The target was the N-terminal phage integrase SAM-like domain-containing protein from Streptomyces, possibly just one domain of it: MRAGVDDGTYVNPKAGAIRVSELVTLWLDGQTFDNRRTYQRHEQRIRLHVVPTPLGKMRVKDVSASALRDWLRGQRELLEDSTLRLVFNNLQSAFDLAVDDELIRKNPCHLRAV

The starting design was an 82-residue minibinder: QEEAEAFTFAHYSEEEFDEYLAAMYRVLAKIARKMERLKERGGEEADEETRKRLIKMYKSYKALYEEVAEELEAKKKKKKKQ

Predicted complex (target, then binder):
Amino acid sequence: MRAGVDDGTYVNPKAGAIRVSELVTLWLDGQTFDNRRTYQRHEQRIRLHVVPTPLGKMRVKDVSASALRDWLRGQRELLEDSTLRLVFNNLQSAFDLAVDDELIRKNPCHLRAV
Amino acid sequence: QEEAEAFTFAHYSEEEFDEYLAAMYRVLAKIARKMERLKERGGEEADEETRKRLIKMYKSYKALYEEVAEELEAKKKKKKKQ
């Protein structure tokens, strides 16, 4: 009874169709922030640099190392290196959550030599 | 795409919408300035790929900016009528 395509009763459709933009938002909502302002600051950074991008529109399960490298190339045009690193680290943490929740098997953010 | 945007913005207050739109506007301005600089450089070989990337990025950010701005205006009109 474990056919992945027709196991609708056992598979949460949101979990199977979740996009990167939704994952990072769920990750933020799952963090314990001391106040709303801290939450808003992290959320805006992610929504500015993940949500509007092709990466943000991809399904979590479809994200590859090359998609992340393409995202890095685009965002390097907009962000200082230190800020880009912060956003990438947030993405990595969000994908760790996806692994923990069994949405994917491997975190794609563990890039070699980048 | 519309589903992701509705989901991610359902809890935004008008102030949160305004702050996000202002931040997105600054991103759009930065992309526009980078595209202008590429024109001034005379279109070097690698600049063509960068220019195409910047145009695609600008369109993506602008489309989302307009969508969010429309949601904010609709929210404001609902509040005024009530």

Let's begin with the site. On the target, it ran from E43, R47 and L48, past a loop carrying P52, to a helix bearing G74, E77 and L78. The binder covered it with an N-terminal loop and two helices. Every structure and outcome here came from prediction rather than experiment. Each trial mutated the best design so far, which I'll call the template.

## Trial 1

Together, E49→M and Y61→M were predicted to destabilize the complex severely. In the binder's second helix, E49 had made no lasting contact, but Y61 had hydrogen-bonded to the backbone of target L48 and rested against target L48, P52 and L78. The variant could not be placed reliably. Methionine lacks both ring and hydroxyl, so I suspect position 61, though the pair was never separated.

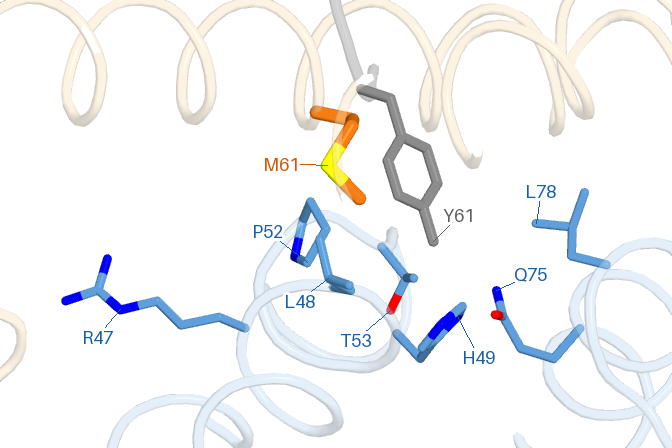
Y61→M near target L48, P52 and L78, with the old side chain gray, the new one orange and target residues blue. Only one of the repeated predictions is pictured each time, with dashes for its possible hydrogen bonds; a bond that most other predictions lack is treated as absent in the text.

## Trial 2

When E19→S and L54→I were introduced, predicted binding weakened. Binder E19, in the first helix, had grazed target Q44, while binder L54, in the second, had leaned on target E77. No dependable placement emerged. Isoleucine branches close to the backbone and may have fitted poorly, but the serine could also have been responsible.

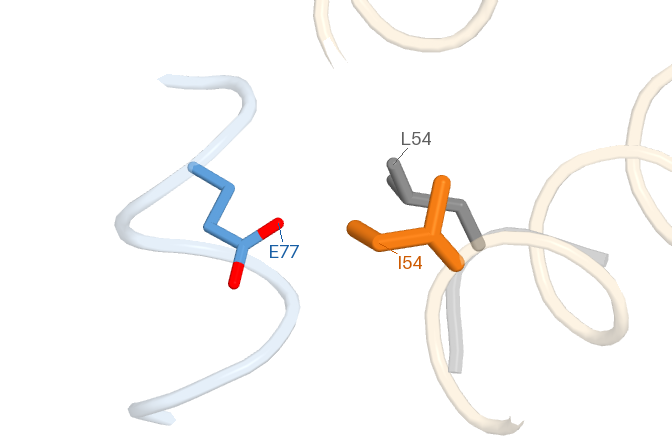
L54→I beside target E77.

## Trial 3

The E19→R and K34→L pair seemed to hurt predicted binding badly, and left the binder's placement uncertain. From the first helix, binder K34 had formed a salt bridge with target E77 and a hydrogen bond to its backbone. A leucine side chain can do neither, although the charge reversal at binder position 19 may have contributed too.

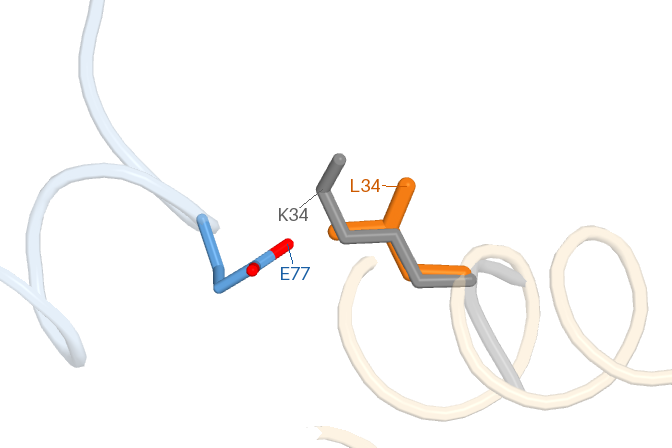
K34→L beside target E77, with the variant laid onto the earlier design's pose.

## Trial 4

With E19→D, predicted binding was on par with the template's. The shorter acid kept the charge and brushed target Q44 just as glutamate had, so side-chain length apparently mattered little here. The template stayed as it was.

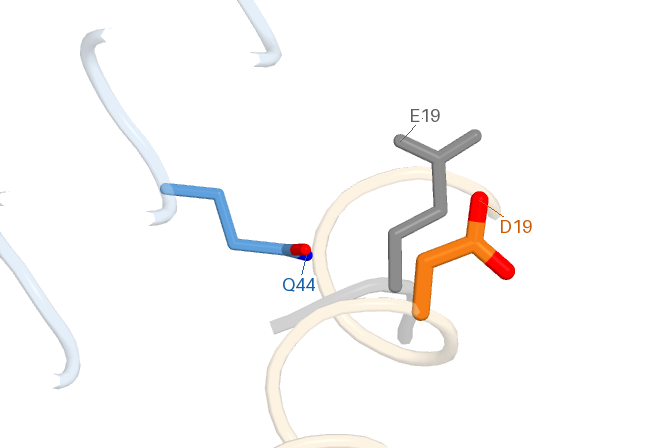
E19→D beside target Q44.

## Trial 5

M35→L with T50→K was beneficial for predicted binding. Binder position 35 made no consistent target contact before or after. In the second helix, binder T50 had only skimmed target E77, whereas the longer, positive lysine formed a salt bridge with it. That was a plausible source of the gain, though neither mutation was tested alone. Both entered the template.

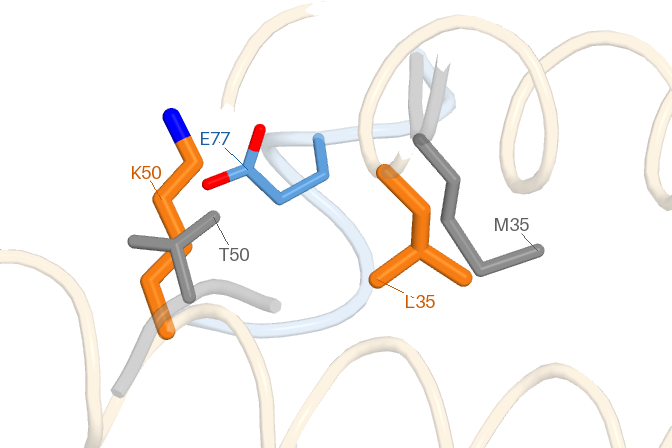
T50→K and M35→L, shown with target E77.

## Trial 6

A23→V and L54→P greatly destabilized the modelled complex. Binder A23, in the first helix, had lain lightly against target Q44 and L48, and binder L54 against target E77. The variant had no trustworthy placement. Proline may have disrupted the second helix, or valine may have crowded the space alanine had occupied.

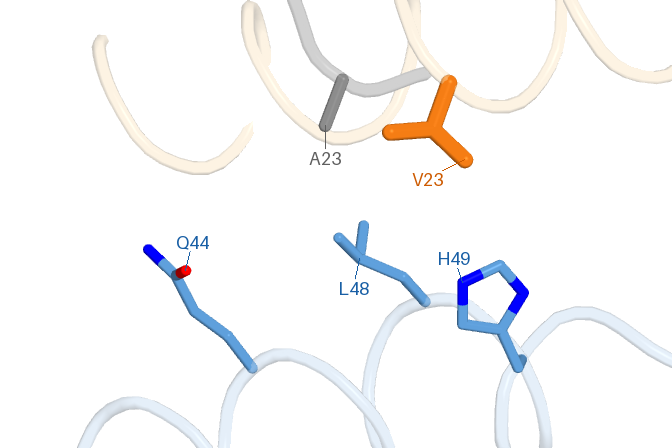
A23→V near target Q44, L48 and H49.

## Trial 7

When M57→Q and L64→I were introduced into the second helix, predicted binding weakened. Binder M57 had lain against target G74 and L78. Glutamine stayed by G74 and hydrogen-bonded to its backbone, but gave up L78. Binder I64 still met target P52. Elsewhere, binder V27 lost target L48 and L78, and binder T8 lost its backbone hydrogen bond to target R47. The new hydrogen bond perhaps could not repay the lost hydrophobic contact.

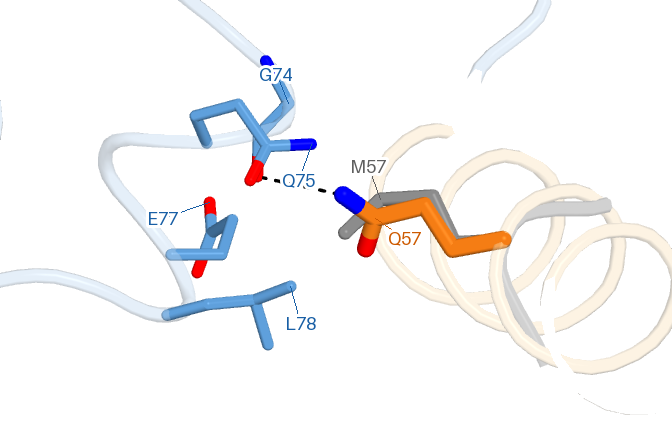
M57→Q near target G74 and L78.

## Trial 8

The S60→A mutation seemed to do next to nothing for predicted binding. From the second helix, binder S60 had hydrogen-bonded to the backbone of target P52, which alanine merely grazed. That bond was apparently dispensable in this template, but serine stayed.

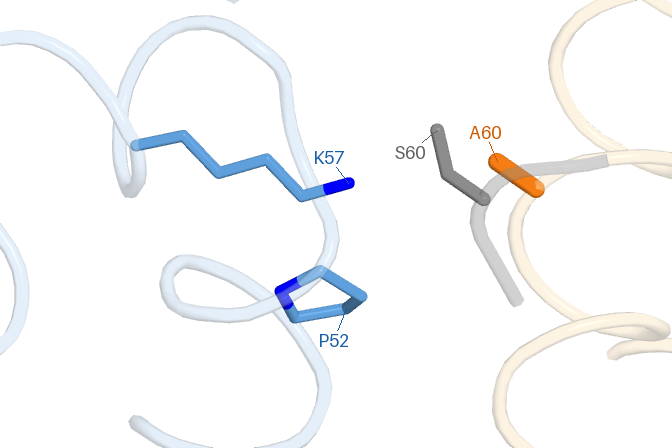
S60→A near target P52 and K57.

## Trial 9

With K50→Y and L54→R, predicted binding was far weaker than the template's, and the model could not settle on a placement. Binder K50 had formed a salt bridge with target E77, and binder L54 had rested against that glutamate. Tyrosine removed the bridging charge, while arginine may have been repelled by nearby target R73. Either could have done the damage.

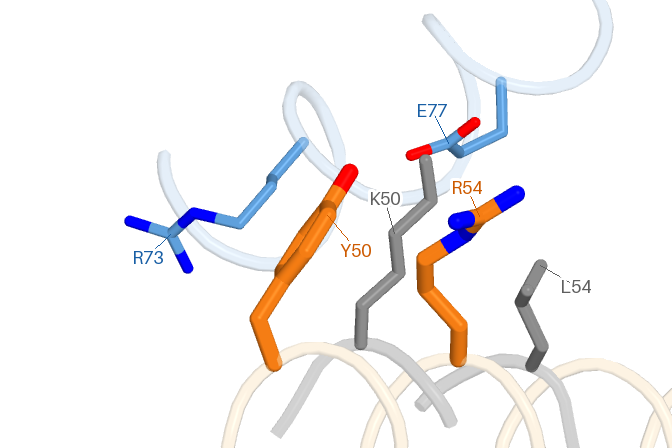
L54→R and K50→Y near target R73 and E77, with the variant laid onto the earlier design's pose.

## Trial 10

M57→H was very harmful to predicted binding. This single mutation at the contact with target G74 and L78 was enough to make the placement unreliable. Glycine leaves a shallow space that flexible, nonpolar methionine can fill, and a rigid, polar ring probably could not. The earlier glutamine result was consistent with that reading.

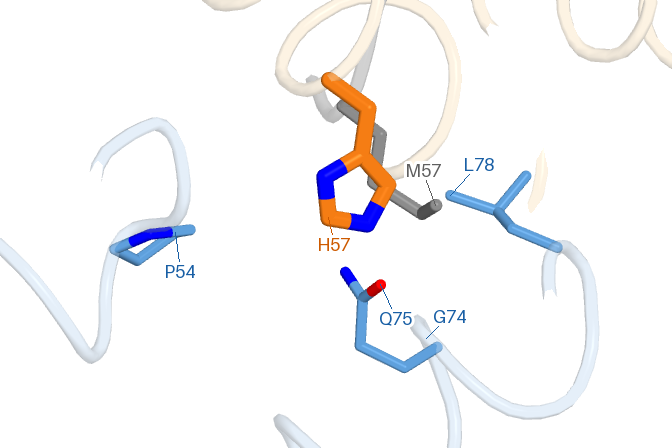
M57→H near target G74 and L78.

## Trial 11

F7→R and F9→Y, both in the binder's loop, were predicted to stabilize the complex. Binder F7 had touched target E22 and made a backbone hydrogen bond to target R47, yet arginine held no regular contact. Binder Y9 brushed target R47, as phenylalanine had, and binder T8 gained a hydrogen bond to it. These contacts did not clearly explain the gain. Both mutations were carried forward.

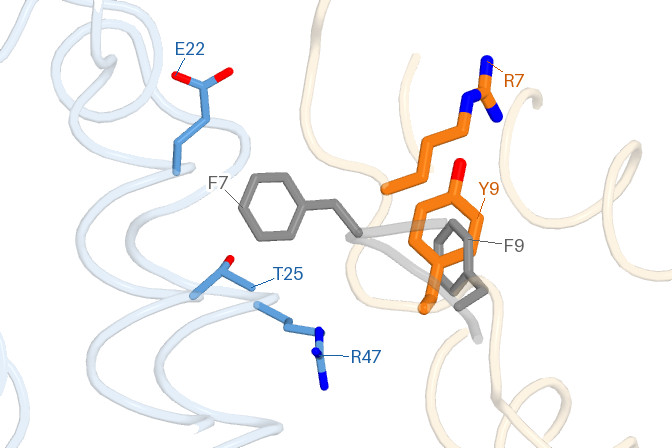
F7→R and F9→Y near target E22, T25 and R47.

## Trial 12

When L64→H was introduced, predicted binding improved. Histidine lay against target P52, as leucine had, and its flat ring may have suited the proline better. Binder Y12 gained a hydrogen bond to target E43, binder R53 reached target G74, and binder K56 reached target P54. In exchange, binder T8 lost its new bond, binder R53 a salt bridge with target E77, and binder Y61 its contact with target L78. Histidine joined the template.

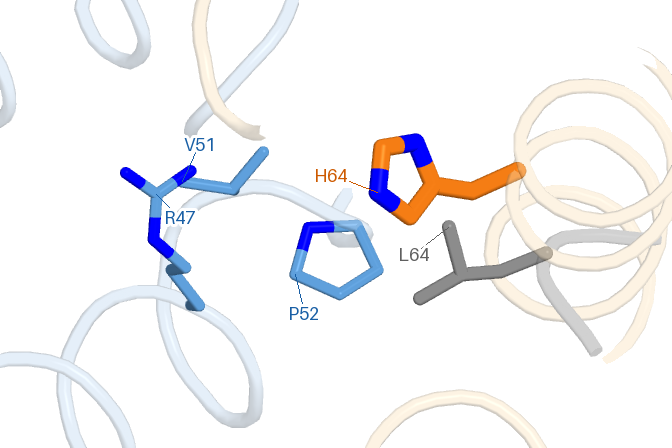
L64→H near target V51 and P52.

## Trial 13

The S60→D mutation seemed to make little difference to predicted binding. Binder S60 had hydrogen-bonded to the backbone of target P52 and nestled against target T53 and P54; aspartate only skimmed the prolines. The binder moved, with its I31 and Y61 picking up target L78 as its V27 let go, and its H11 bonding to target E43. These changes may have balanced out, and serine stayed.

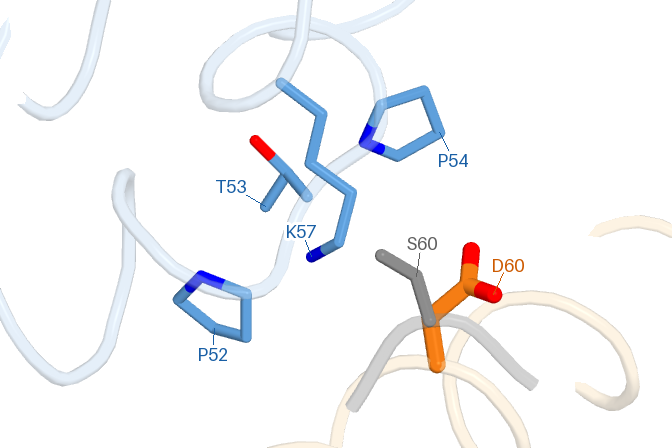
S60→D near target P52, T53, P54 and K57.

## Trial 14

With L54→F, predicted binding was stronger than the template's. Phenylalanine kept the contact with target E77, and binder I31 replaced binder V27 against target L78. The broad ring may have covered the glutamate's nonpolar stem better. Isoleucine, proline and arginine offered no such ring, though each had come with another mutation. Phenylalanine was carried forward.

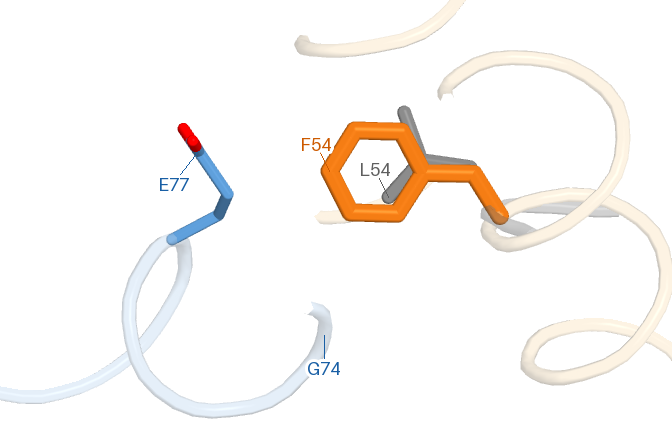
L54→F near target G74 and E77.

## Trial 15

K56→M was inconsequential for predicted binding. In the second helix, binder K56 had rested against target P54, and methionine touched it more lightly. Neither the charge nor the closer contact appeared essential, and the template kept lysine.

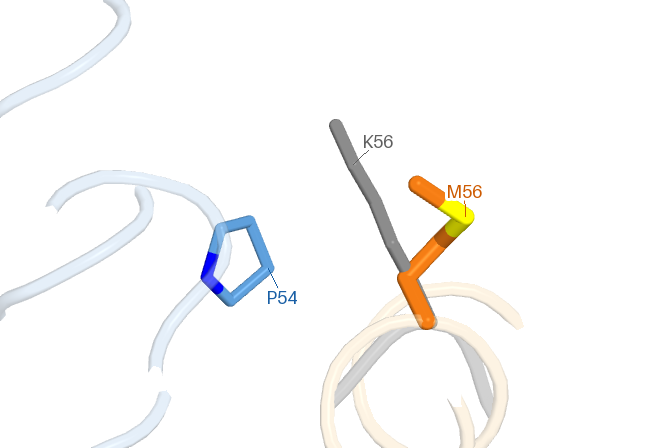
K56→M beside target P54.

## Trial 16

S60→N destabilized the modelled complex. Asparagine lost serine's hydrogen bond to the backbone of target P52 and only grazed target P52 and P54. The binder repositioned, gaining contacts with target L48, V51 and Q75 while its K56 left target P54. Alanine and aspartate had lost the same bond without penalty, so that loss alone did not explain the result.

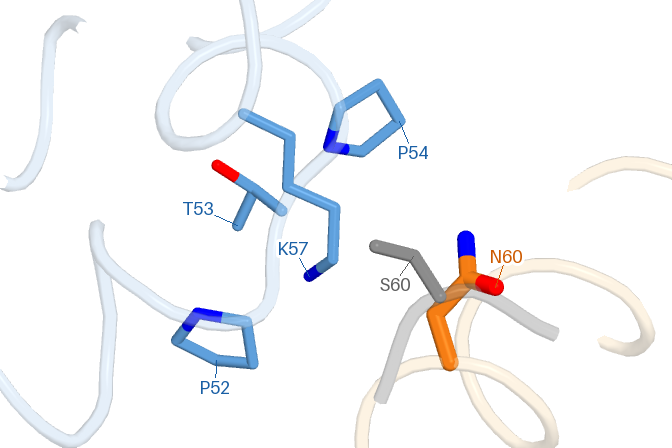
S60→N near target P52, T53, P54 and K57.

## Trial 17

When T8→I was introduced into the binder's loop, predicted binding improved. Threonine had touched target T25 and made a backbone hydrogen bond to target R47. Isoleucine instead settled against target E43, R47 and V51, although binder V27 lost target L48. The valine and the stems of those charged residues probably offered a surface suited to a hydrophobic side chain. Isoleucine entered the template.

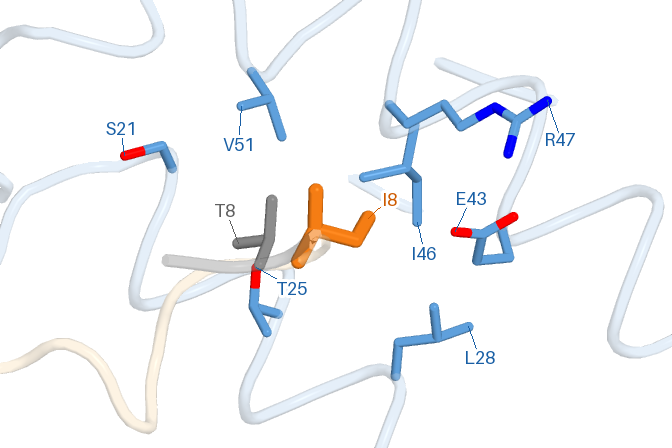
T8→I near target T25, E43, R47 and V51.

## Trial 18

The Y9→F reversion seemed to hurt predicted binding greatly. Binder Y9 had held no persistent target contact, and phenylalanine just brushed target R47. Yet the binder moved, and its I8 lost target E43 and R47. The hydroxyl may have helped arrange the loop in this template, so tyrosine stayed.

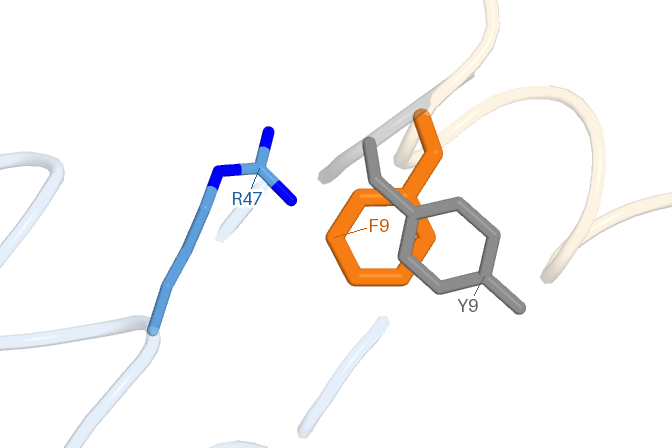
Y9→F beside target R47.

## Trial 19

With E19→D and S60→D together, predicted binding was weaker than the template's. Binder E19 had by now formed a salt bridge with target R47; the shorter aspartate hydrogen-bonded to target Q40 instead. Binder S60 had bonded to target P52, T53 and K57, whereas aspartate only skimmed target P52 and P54. The binder shifted, also losing its Y20 bond to the backbone of target R47 and its R53 salt bridge with target D70. Each mutation had been neutral in an earlier template, so either the combination or the changed surroundings probably mattered.

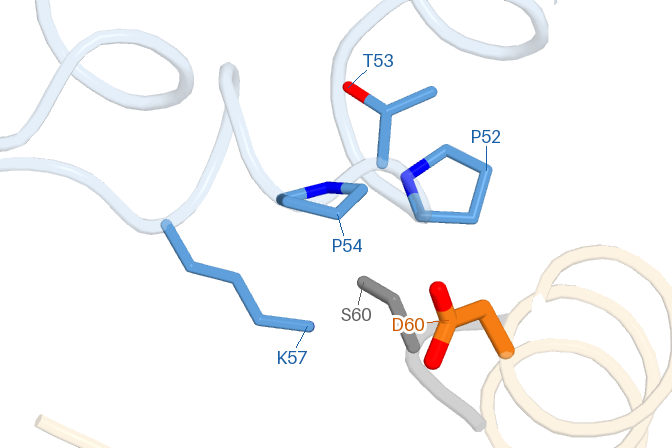
S60→D near target P52, T53, P54 and K57.

## What the predictions favored

The best design, from trial 17, carried F7→R, T8→I, F9→Y, M35→L, T50→K, L54→F and L64→H. It had a confidently modelled interface and far better predicted binding than the start.

Its sequence was: QEEAEARIYAHYSEEEFDEYLAAMYRVLAKIARKLERLKERGGEEADEEKRKRFIKMYKSYKAHYEEVAEELEAKKKKKKKQ

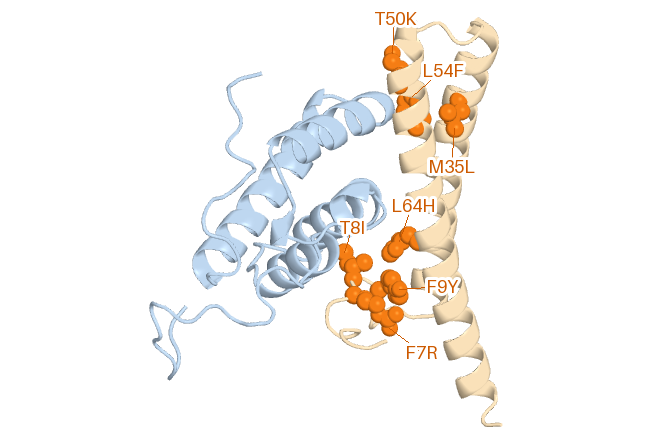
The whole final complex, with the target pale blue, the binder pale orange and side chains that differ from the start as orange spheres.

So what did this target want? Around target R47, the predictions favored hydrophobic I8 on the binder, supported by Y9, with Y12, E19 and Y20 supplying polar contacts. Against target P52 they favored the binder's Y61 and H64 rings, beside a small S60. Target G74 and L78 suited the binder's flexible, nonpolar M57. Target E77 suited aromatic F54 and positive K34 on the binder; its K50 was kept too, though that salt bridge was absent from the final interface.

The predictions argued against histidine at binder position 57, asparagine at 60, aspartates at both 19 and 60, and removing the Y9 hydroxyl. Less certainly, because these came in pairs, they discouraged replacing binder Y61 or K34, or putting glutamine at 57 or isoleucine, proline or arginine at 54.